A tryptophan sits near the C-terminus of our target, a DUF1320 domain-containing protein from Pseudoalteromonas. With a nearby phenylalanine and tyrosine, it forms an aromatic patch beside a largely polar helical surface. Facing this site is a three-helix minibinder of 86 residues. All structures and outcomes here are computed predictions, not experimental findings.

Target sequence: MFVNTQHTVNTLGVNRLVDYANGRFSIGFDAQDITDNDIKTALLVTPETDIQTTVFNWFETASTNVNNTIAGYVAKLELTQAEVDASPLLGIAADLMRYELCNNDADEGLMTRRKNAMQELSKIEAGTIQIKAPSPVASGPIQTKTPSSNFDWARY

Starting binder: SNASGGKLSPEELEYAEEQVAAYERIVKYILENERLSAKEKIKRLKIVIKNMKAQLQSGRAVDALLIVLEKVEALVERREAALRAQ

Co-folded model of the target and the binder:
């Protein structure tokens, strides 16, 4: 698990999450604005209202997507949760969560953060950035090149 | 909403390519892991299918993910048939 909810909320800030949620779910003539308390209750406690359940589900969908993205890059490292928690992956996950939760109000800073996070993931996959102590088993032969668009599904 | 009609912005294309690449990496890791039995590989690939179906609900990268999903589903069917033939 790479997305940590408390860390993500602390990193993005409740006010930013309020803005993102309202940009996505504020609907109709009598729509309730999503409040700071709605974000905090939905994400850090337990959703109690329909609005808070909607906020929770939105965050969980984004979290699932980000966890899958990161897992693709680091699965072969077979990291423990303790190793993940002590690594740059929590910060990378928070940066990817910013993009997943954004409702097309992306600024250039957000796009740059996402790009930098994906570059860091590629370096971790390549072994340029080490998260785990080197295994006594030779890891050099399993080093893959930068991702190619020519995945051969028929090979398997 | 603006249905893009098959036109994606450069940012949307980059996101889609990254999501596809991430799933291809997971699939490659599972298939090439010699510590996993044929049965264990199938179980993990079914989890990948479940996660892809969940991601499709976000509405992003839909066309690209559907292509990969079809490939992974076909792969699982072929491998299940091979197990039944033992």
């Amino acid at each position: 698990m790479f997305v940590n909810t408390q860390h993500t909320v602390n990193t993005l800030g409740v006010n930013r999450l309020v803005d993102y949620a309202n940009g996505r779910f504020s609907i109709g003539f009598d729509a309730q604005d999503i409040t700071d308390n709605d974000i905090k209750t939905a994400l850090l406690v337990t959703p109690e209202t329909d609005i808070q359940t909607t906020v929770f589900n939105w965050f969980e969908t984004a979290s699932t997507n980000v966890n899958n993205t990161i897992a693709g890059y680091v699965a072969k490292l077979e990291l423990t949760q303790a190793e993940v928690d002590a690594s740059p992956l929590l910060g990378i996950a928070a940066d990817l969560m910013r993009y997943e939760l954004c409702n097309n109000d992306a600024d250039e800073g957000l796009m740059t953060r996402r790009k930098n996070a994906m570059q860091e993931l590629s370096k971790i996959e390549a072994g340029t950035i080490q998260i785990k102590a080197p295994s006594p088993v030779a890891s050099g032969p399993i080093q893959t090149k930068t991702p190619s668009s020519n995945f051969d599904w028929a090979r398997y | 909403s603006n249905a893009s009609g098959g036109k994606l912005s450069p940012e949307e294309l980059e996101y889609a390519e990254e999501q596809v690449a991430a799933y291809e990496r997971i699939v490659k890791y599972i298939l090439e892991n010699e510590r996993l039995s044929a049965k264990e590989k199938i179980k993990r690939l079914k989890i990948v299918i479940k996660n892809m179906k969940a991601q499709l609900q976000s509405g992003r990268a839909v066309d690209a993910l559907l292509i990969v999903l079809e490939k992974v589903e076909a792969l699982v069917e072929r491998r299940e048939a091979a197990l039944r033939a033992q």

Every mutation is made in the binder, on the best design so far, which we call the template.

What does Y15R do in helix 1, where the tyrosine lies against the target's Y99, E100 and R114 and hydrogen-bonds to E100? It is computed to be strongly unfavorable, and no reliable pose emerges. Arginine probably fills the ring's place poorly, and it brings positive charge near R114.

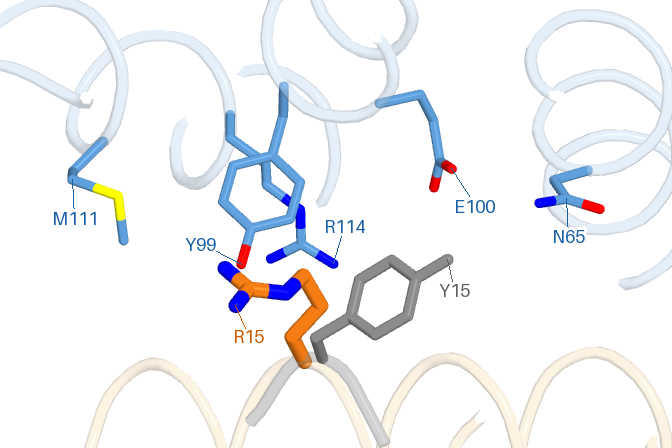
Y15R overlaid on the template's pose near target Y99, E100 and R114, with the old side chain gray, the new one orange and target residues blue. In every panel, a dashed line is a polar contact in that particular model; some don't hold up in repeat predictions, and the text doesn't count them.

How about E11D/E24P/K28R, when E11 touches the target's M111, and E24 and K28 touch its F151? This design is computed to be unfavorable and cannot be placed with confidence. Proline may disrupt helix 1, though the three effects cannot be separated.

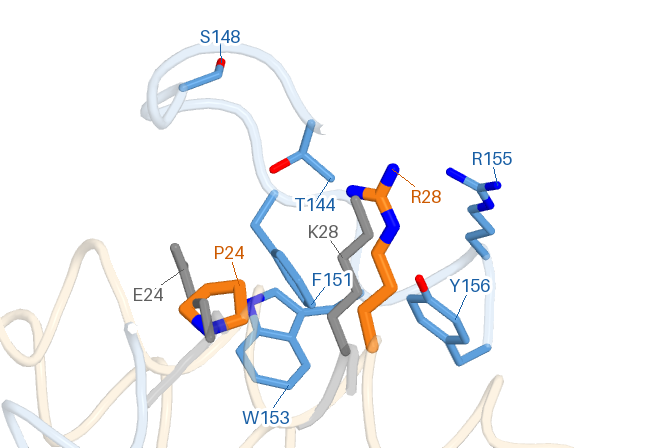
E24P/K28R overlaid on the template's pose near target F151 and W153.

A22 rests on the target's T69, so what comes of adding a hydroxyl with A22S? The mutation is computed to be favorable and enters the template. Serine hydrogen-bonds to the target backbone at N68 and T69 and touches T69 and Y73, suggesting that a small polar group suits this close approach between helices.

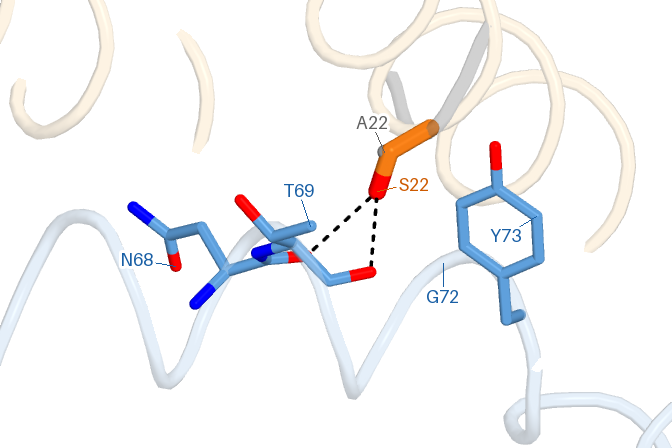
A22S beside target N68, T69, G72 and Y73.

Does R79I matter in helix 3, where the arginine only grazes the target's Y156? It is computed to be neutral, and we keep R79. Isoleucine finds no lasting contact, and there was apparently little to lose.

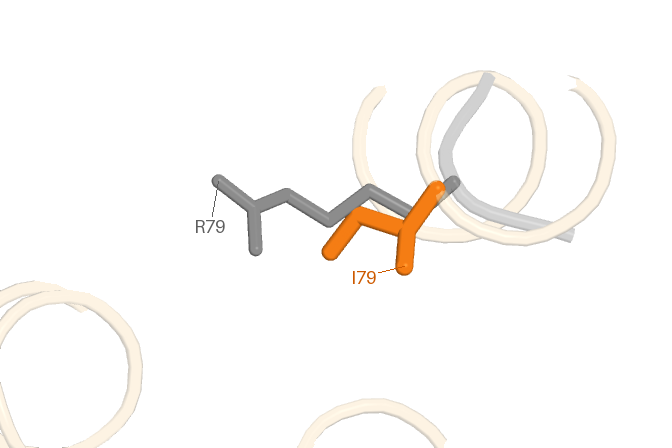
R79I with the template overlaid on the new pose and no target residue close enough to draw.

What would you expect from S22G/N51A/R79E? It replaces the backbone-bonding serine, an asparagine bonded to the target's N68, and the arginine near its Y156. The combination is computed to be strongly unfavorable, with no dependable pose. Losing hydrogen bonds around N68 is one plausible cause, and glycine may also loosen the helix.

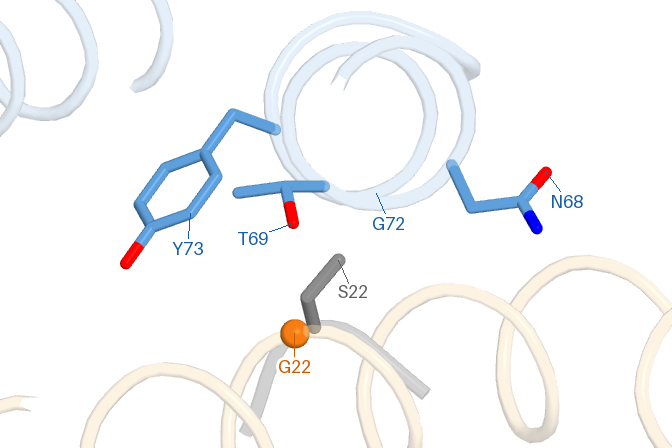
S22G beside target N68, T69, G72 and Y73.

S58 in helix 2 just brushes the target's N65, so how does the larger S58Y fare? It is computed to be unfavorable. Tyrosine reaches the target's N57 and T61 and makes a backbone hydrogen bond with its R24, but the binder's Q19 and S22 lose their bonds to T69. The new contacts seem to cost more than they return.

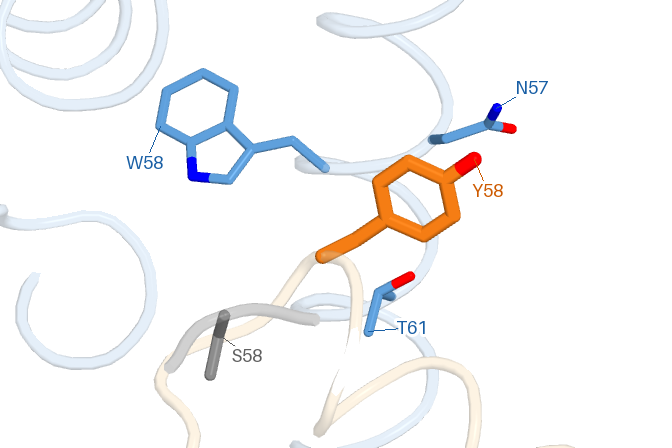
S58Y near target N57, W58 and T61, with the template overlaid on the new pose.

What about E24L/A54K/Q55N, where E24 lies on the target's F151, A54 skims its T61 and Q55 meets its N65? Computed to be favorable, this design becomes the template. L24 spreads across the target's P147, S148, F151 and W153, while K54 hydrogen-bonds to T64 and N55 to N65, although the binder's S22 and Y23 lose their bonds to N68. Leucine plausibly suits the aromatic patch better than a carboxylate does, but no single mutation can claim the gain.

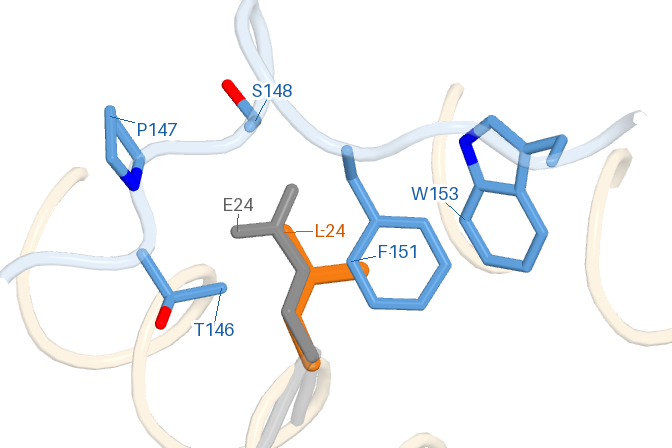
E24L among target P147, S148, F151 and W153.

The binder's Y23 leans on the target's N68, so what follows from Y23E? The change is computed to be strongly unfavorable, leaving no trustworthy pose. Perhaps a partly buried negative charge is too costly against this neutral amide.

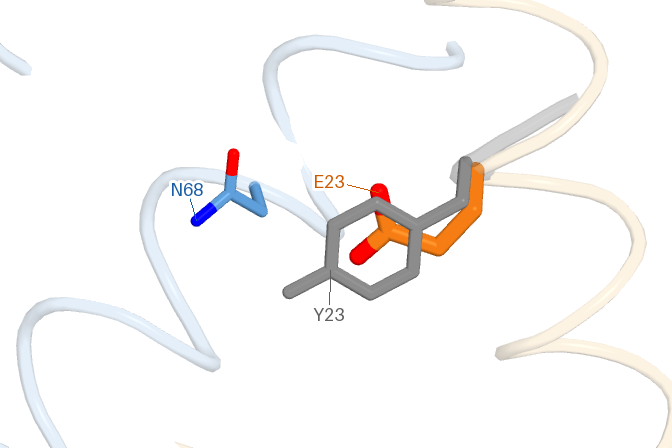
Y23E overlaid on the template's pose beside target N68.

And Y23Q/L24Y, which changes both that N68 contact and the leucine on the aromatic patch? The pair is computed to be strongly unfavorable too. Q23 hardly reaches N68, and the binder's I26 loses touch with it, while Y24 keeps S148, F151 and W153 but not P147. Poorer packing around N68 may contribute, though either mutation could be responsible.

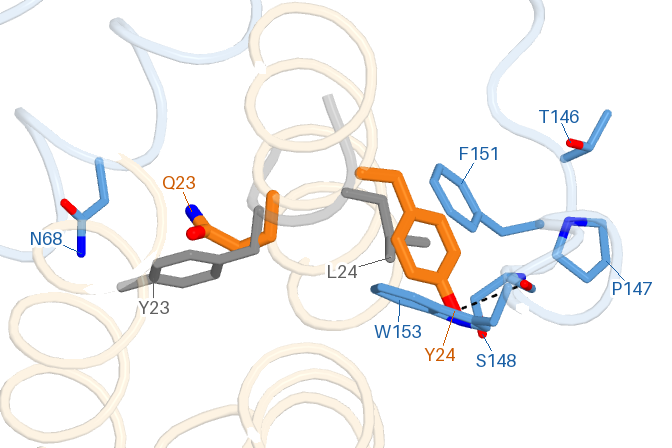
Y23Q/L24Y near target N68, S148, F151 and W153.

What happens with A21G, which removes a methyl group in faint contact with the target's T146? It is computed to be favorable and joins the template. Glycine makes no persistent contact and usually destabilizes helices, so neither the contacts nor helix preference explains this result.

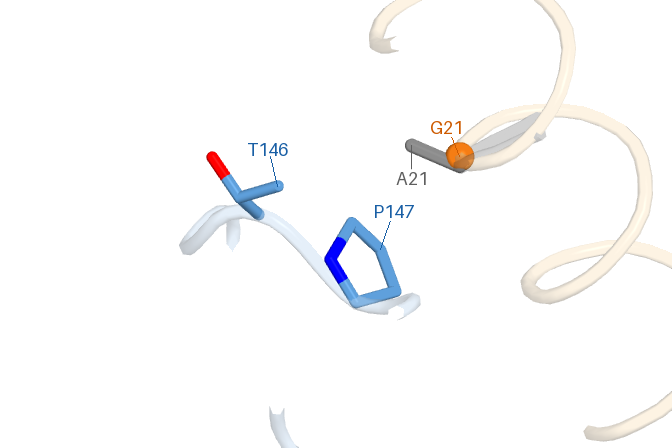
A21G near target T146 and P147.

V72 in helix 3 sits against the target's W153, so how does V72A compare? The design is computed to be about equal to the template, which stays as it is. Alanine still touches W153, and the binder's V27 and L75 now pack there too, perhaps making up for the lost bulk.

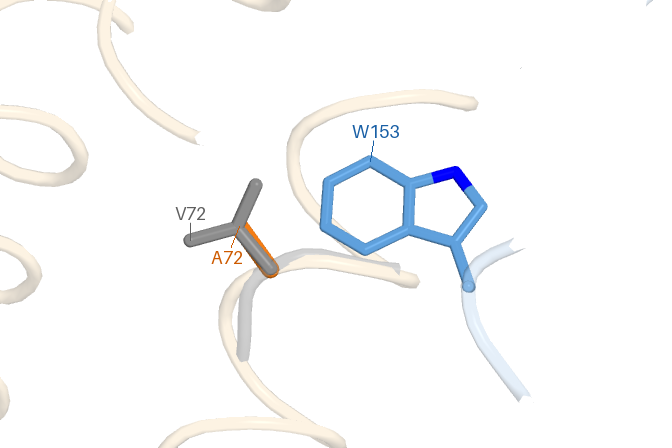
V72A beside target W153.

Where does E18R/N51R/L75F lead? E18 forms a salt bridge with the target's R114 and touches M118, N51 touches its T64 and bonds to N68, and L75 rests on its Y156. The result is computed to be strongly unfavorable, and the pose is uncertain. Repulsion between R18 and R114 is a likely contributor, but the other two larger side chains may also crowd the interface.

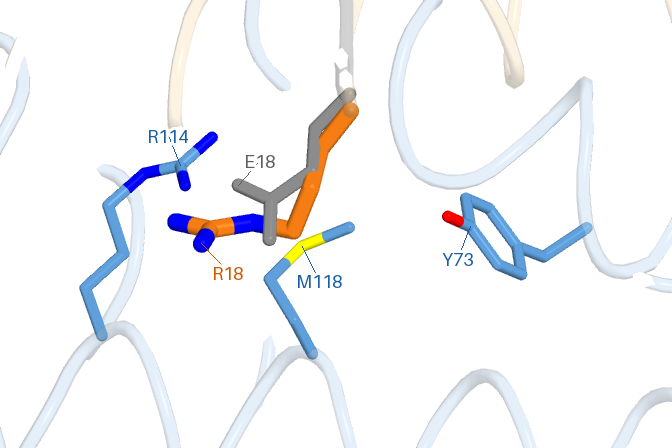
E18R overlaid on the template's pose near target Y73, R114 and M118.

What of Y23W/N33E, with Y23 on the target's N68 and the loop residue N33 at the fringe of its E78? This design is computed to be strongly unfavorable. W23 still meets N68, but the binder's N51 loses its hold there, and E33 puts a negative charge beside E78. Crowding, repulsion or both could be at work.

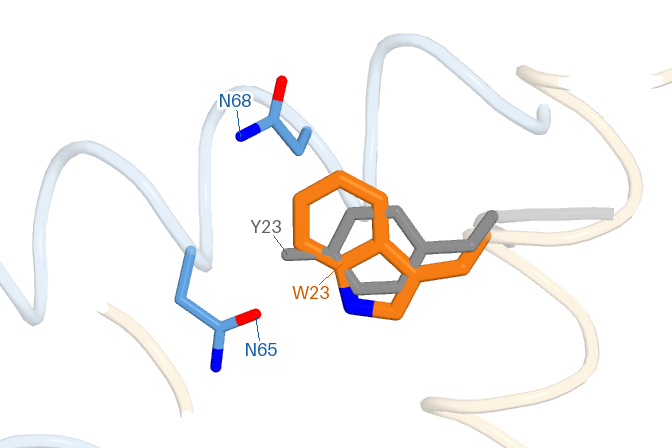
Y23W near target N65 and N68.

How does Y23N turn out, trading the ring on N68 for a short amide? It is computed to be neutral, and the template keeps tyrosine. N23 hydrogen-bonds to N68, while the binder's N51 and N55 lose their bonds to N68 and N65. Gains and losses seem to cancel, so an aromatic ring is apparently not essential here.

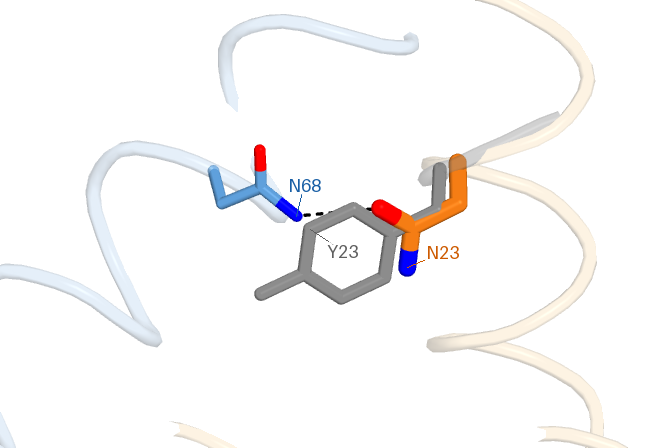
Y23N beside target N68.

What does V27M/V72A bring, given that V27 only skims the target's F151 and W153, while V72 lies against W153? The pair is computed to be favorable and is carried forward. M27, A72 and L75 all pack against W153, and the binder's S58 gains a bond to N65. Since V72A alone is neutral, methionine's longer reach probably makes the difference, possibly helped by the room alanine leaves.

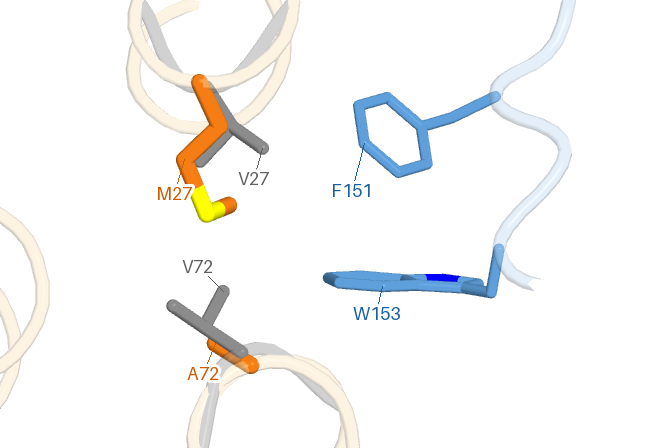
V27M/V72A near target F151 and W153.

S22 touches the target's T69 and bonds to its backbone, so what is the effect of S22V? It is computed to be unfavorable. Valine contacts N68 and T69 but has no hydroxyl to offer, and the binder's N55 and S58 lose their bonds to N65. A branched, nonpolar side chain seems a poor match for this spot.

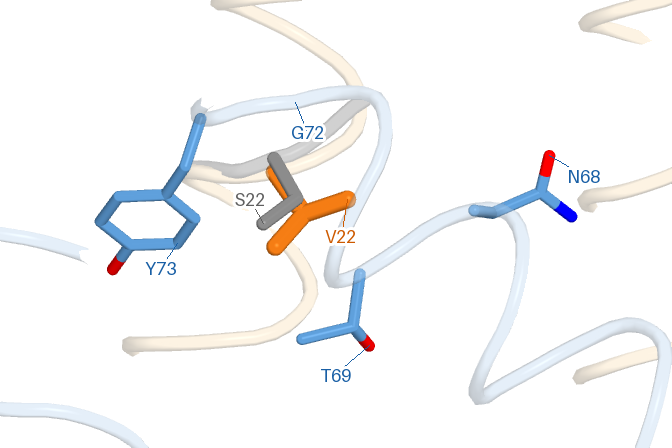
S22V beside target N68, T69, G72 and Y73.

How would you judge L24Y/L31V, when L24 covers the target's F151 and W153, and L31 its Y156? The design is computed to be unfavorable. Neither new residue keeps a steady contact, perhaps because tyrosine fits awkwardly and valine is too short. L24Y is never tested alone, so its share remains uncertain.

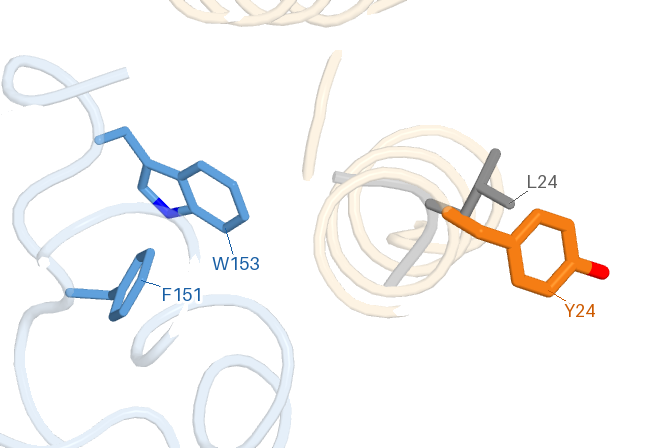
L24Y near target F151 and W153.

The best design overall carries A21G/A22S/E24L/V27M/A54K/Q55N/V72A and is computed to be far more favorable than the start, with a confidently predicted interface.

Final binder: SNASGGKLSPEELEYAEEQVGSYLRIMKYILENERLSAKEKIKRLKIVIKNMKKNLQSGRAVDALLIVLEKAEALVERREAALRAQ

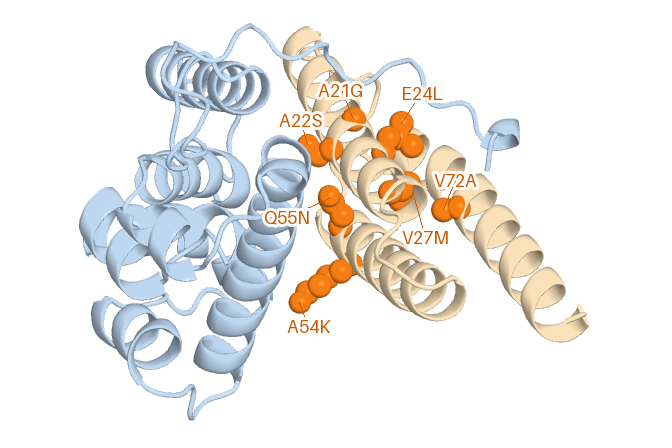
The final complex, with the target pale blue, the binder pale orange and side chains that differ from the start as orange spheres.

So what does this target want from a binder? At its aromatic patch, the predictions favor nonpolar, nonaromatic side chains: the binder's L24, M27, V68, A72 and L75 around W153, with L24 also on F151, and L31 and L75 on Y156. Along the target helix from T61 to T69, they favor hydrogen-bonding groups, with a small serine at binder position 22 accompanied by Q19, N51, K54 and N55. Binder position 23 accepts tyrosine or asparagine, and position 21 prefers glycine to alanine for reasons unknown.

The predictions also favor keeping the binder's Y15 against the target's Y99, E100 and R114, and the best design retains salt bridges from E18, R25 and R35 to the target's R114, E125 and E78, respectively. They argue against arginine at binder position 15, valine at 22, glutamate at 23 and tyrosine at 58. More tentatively, since these appear only in combinations, they discourage proline or tyrosine at 24, replacing N51, and placing like charges opposite the target's R114 or E78.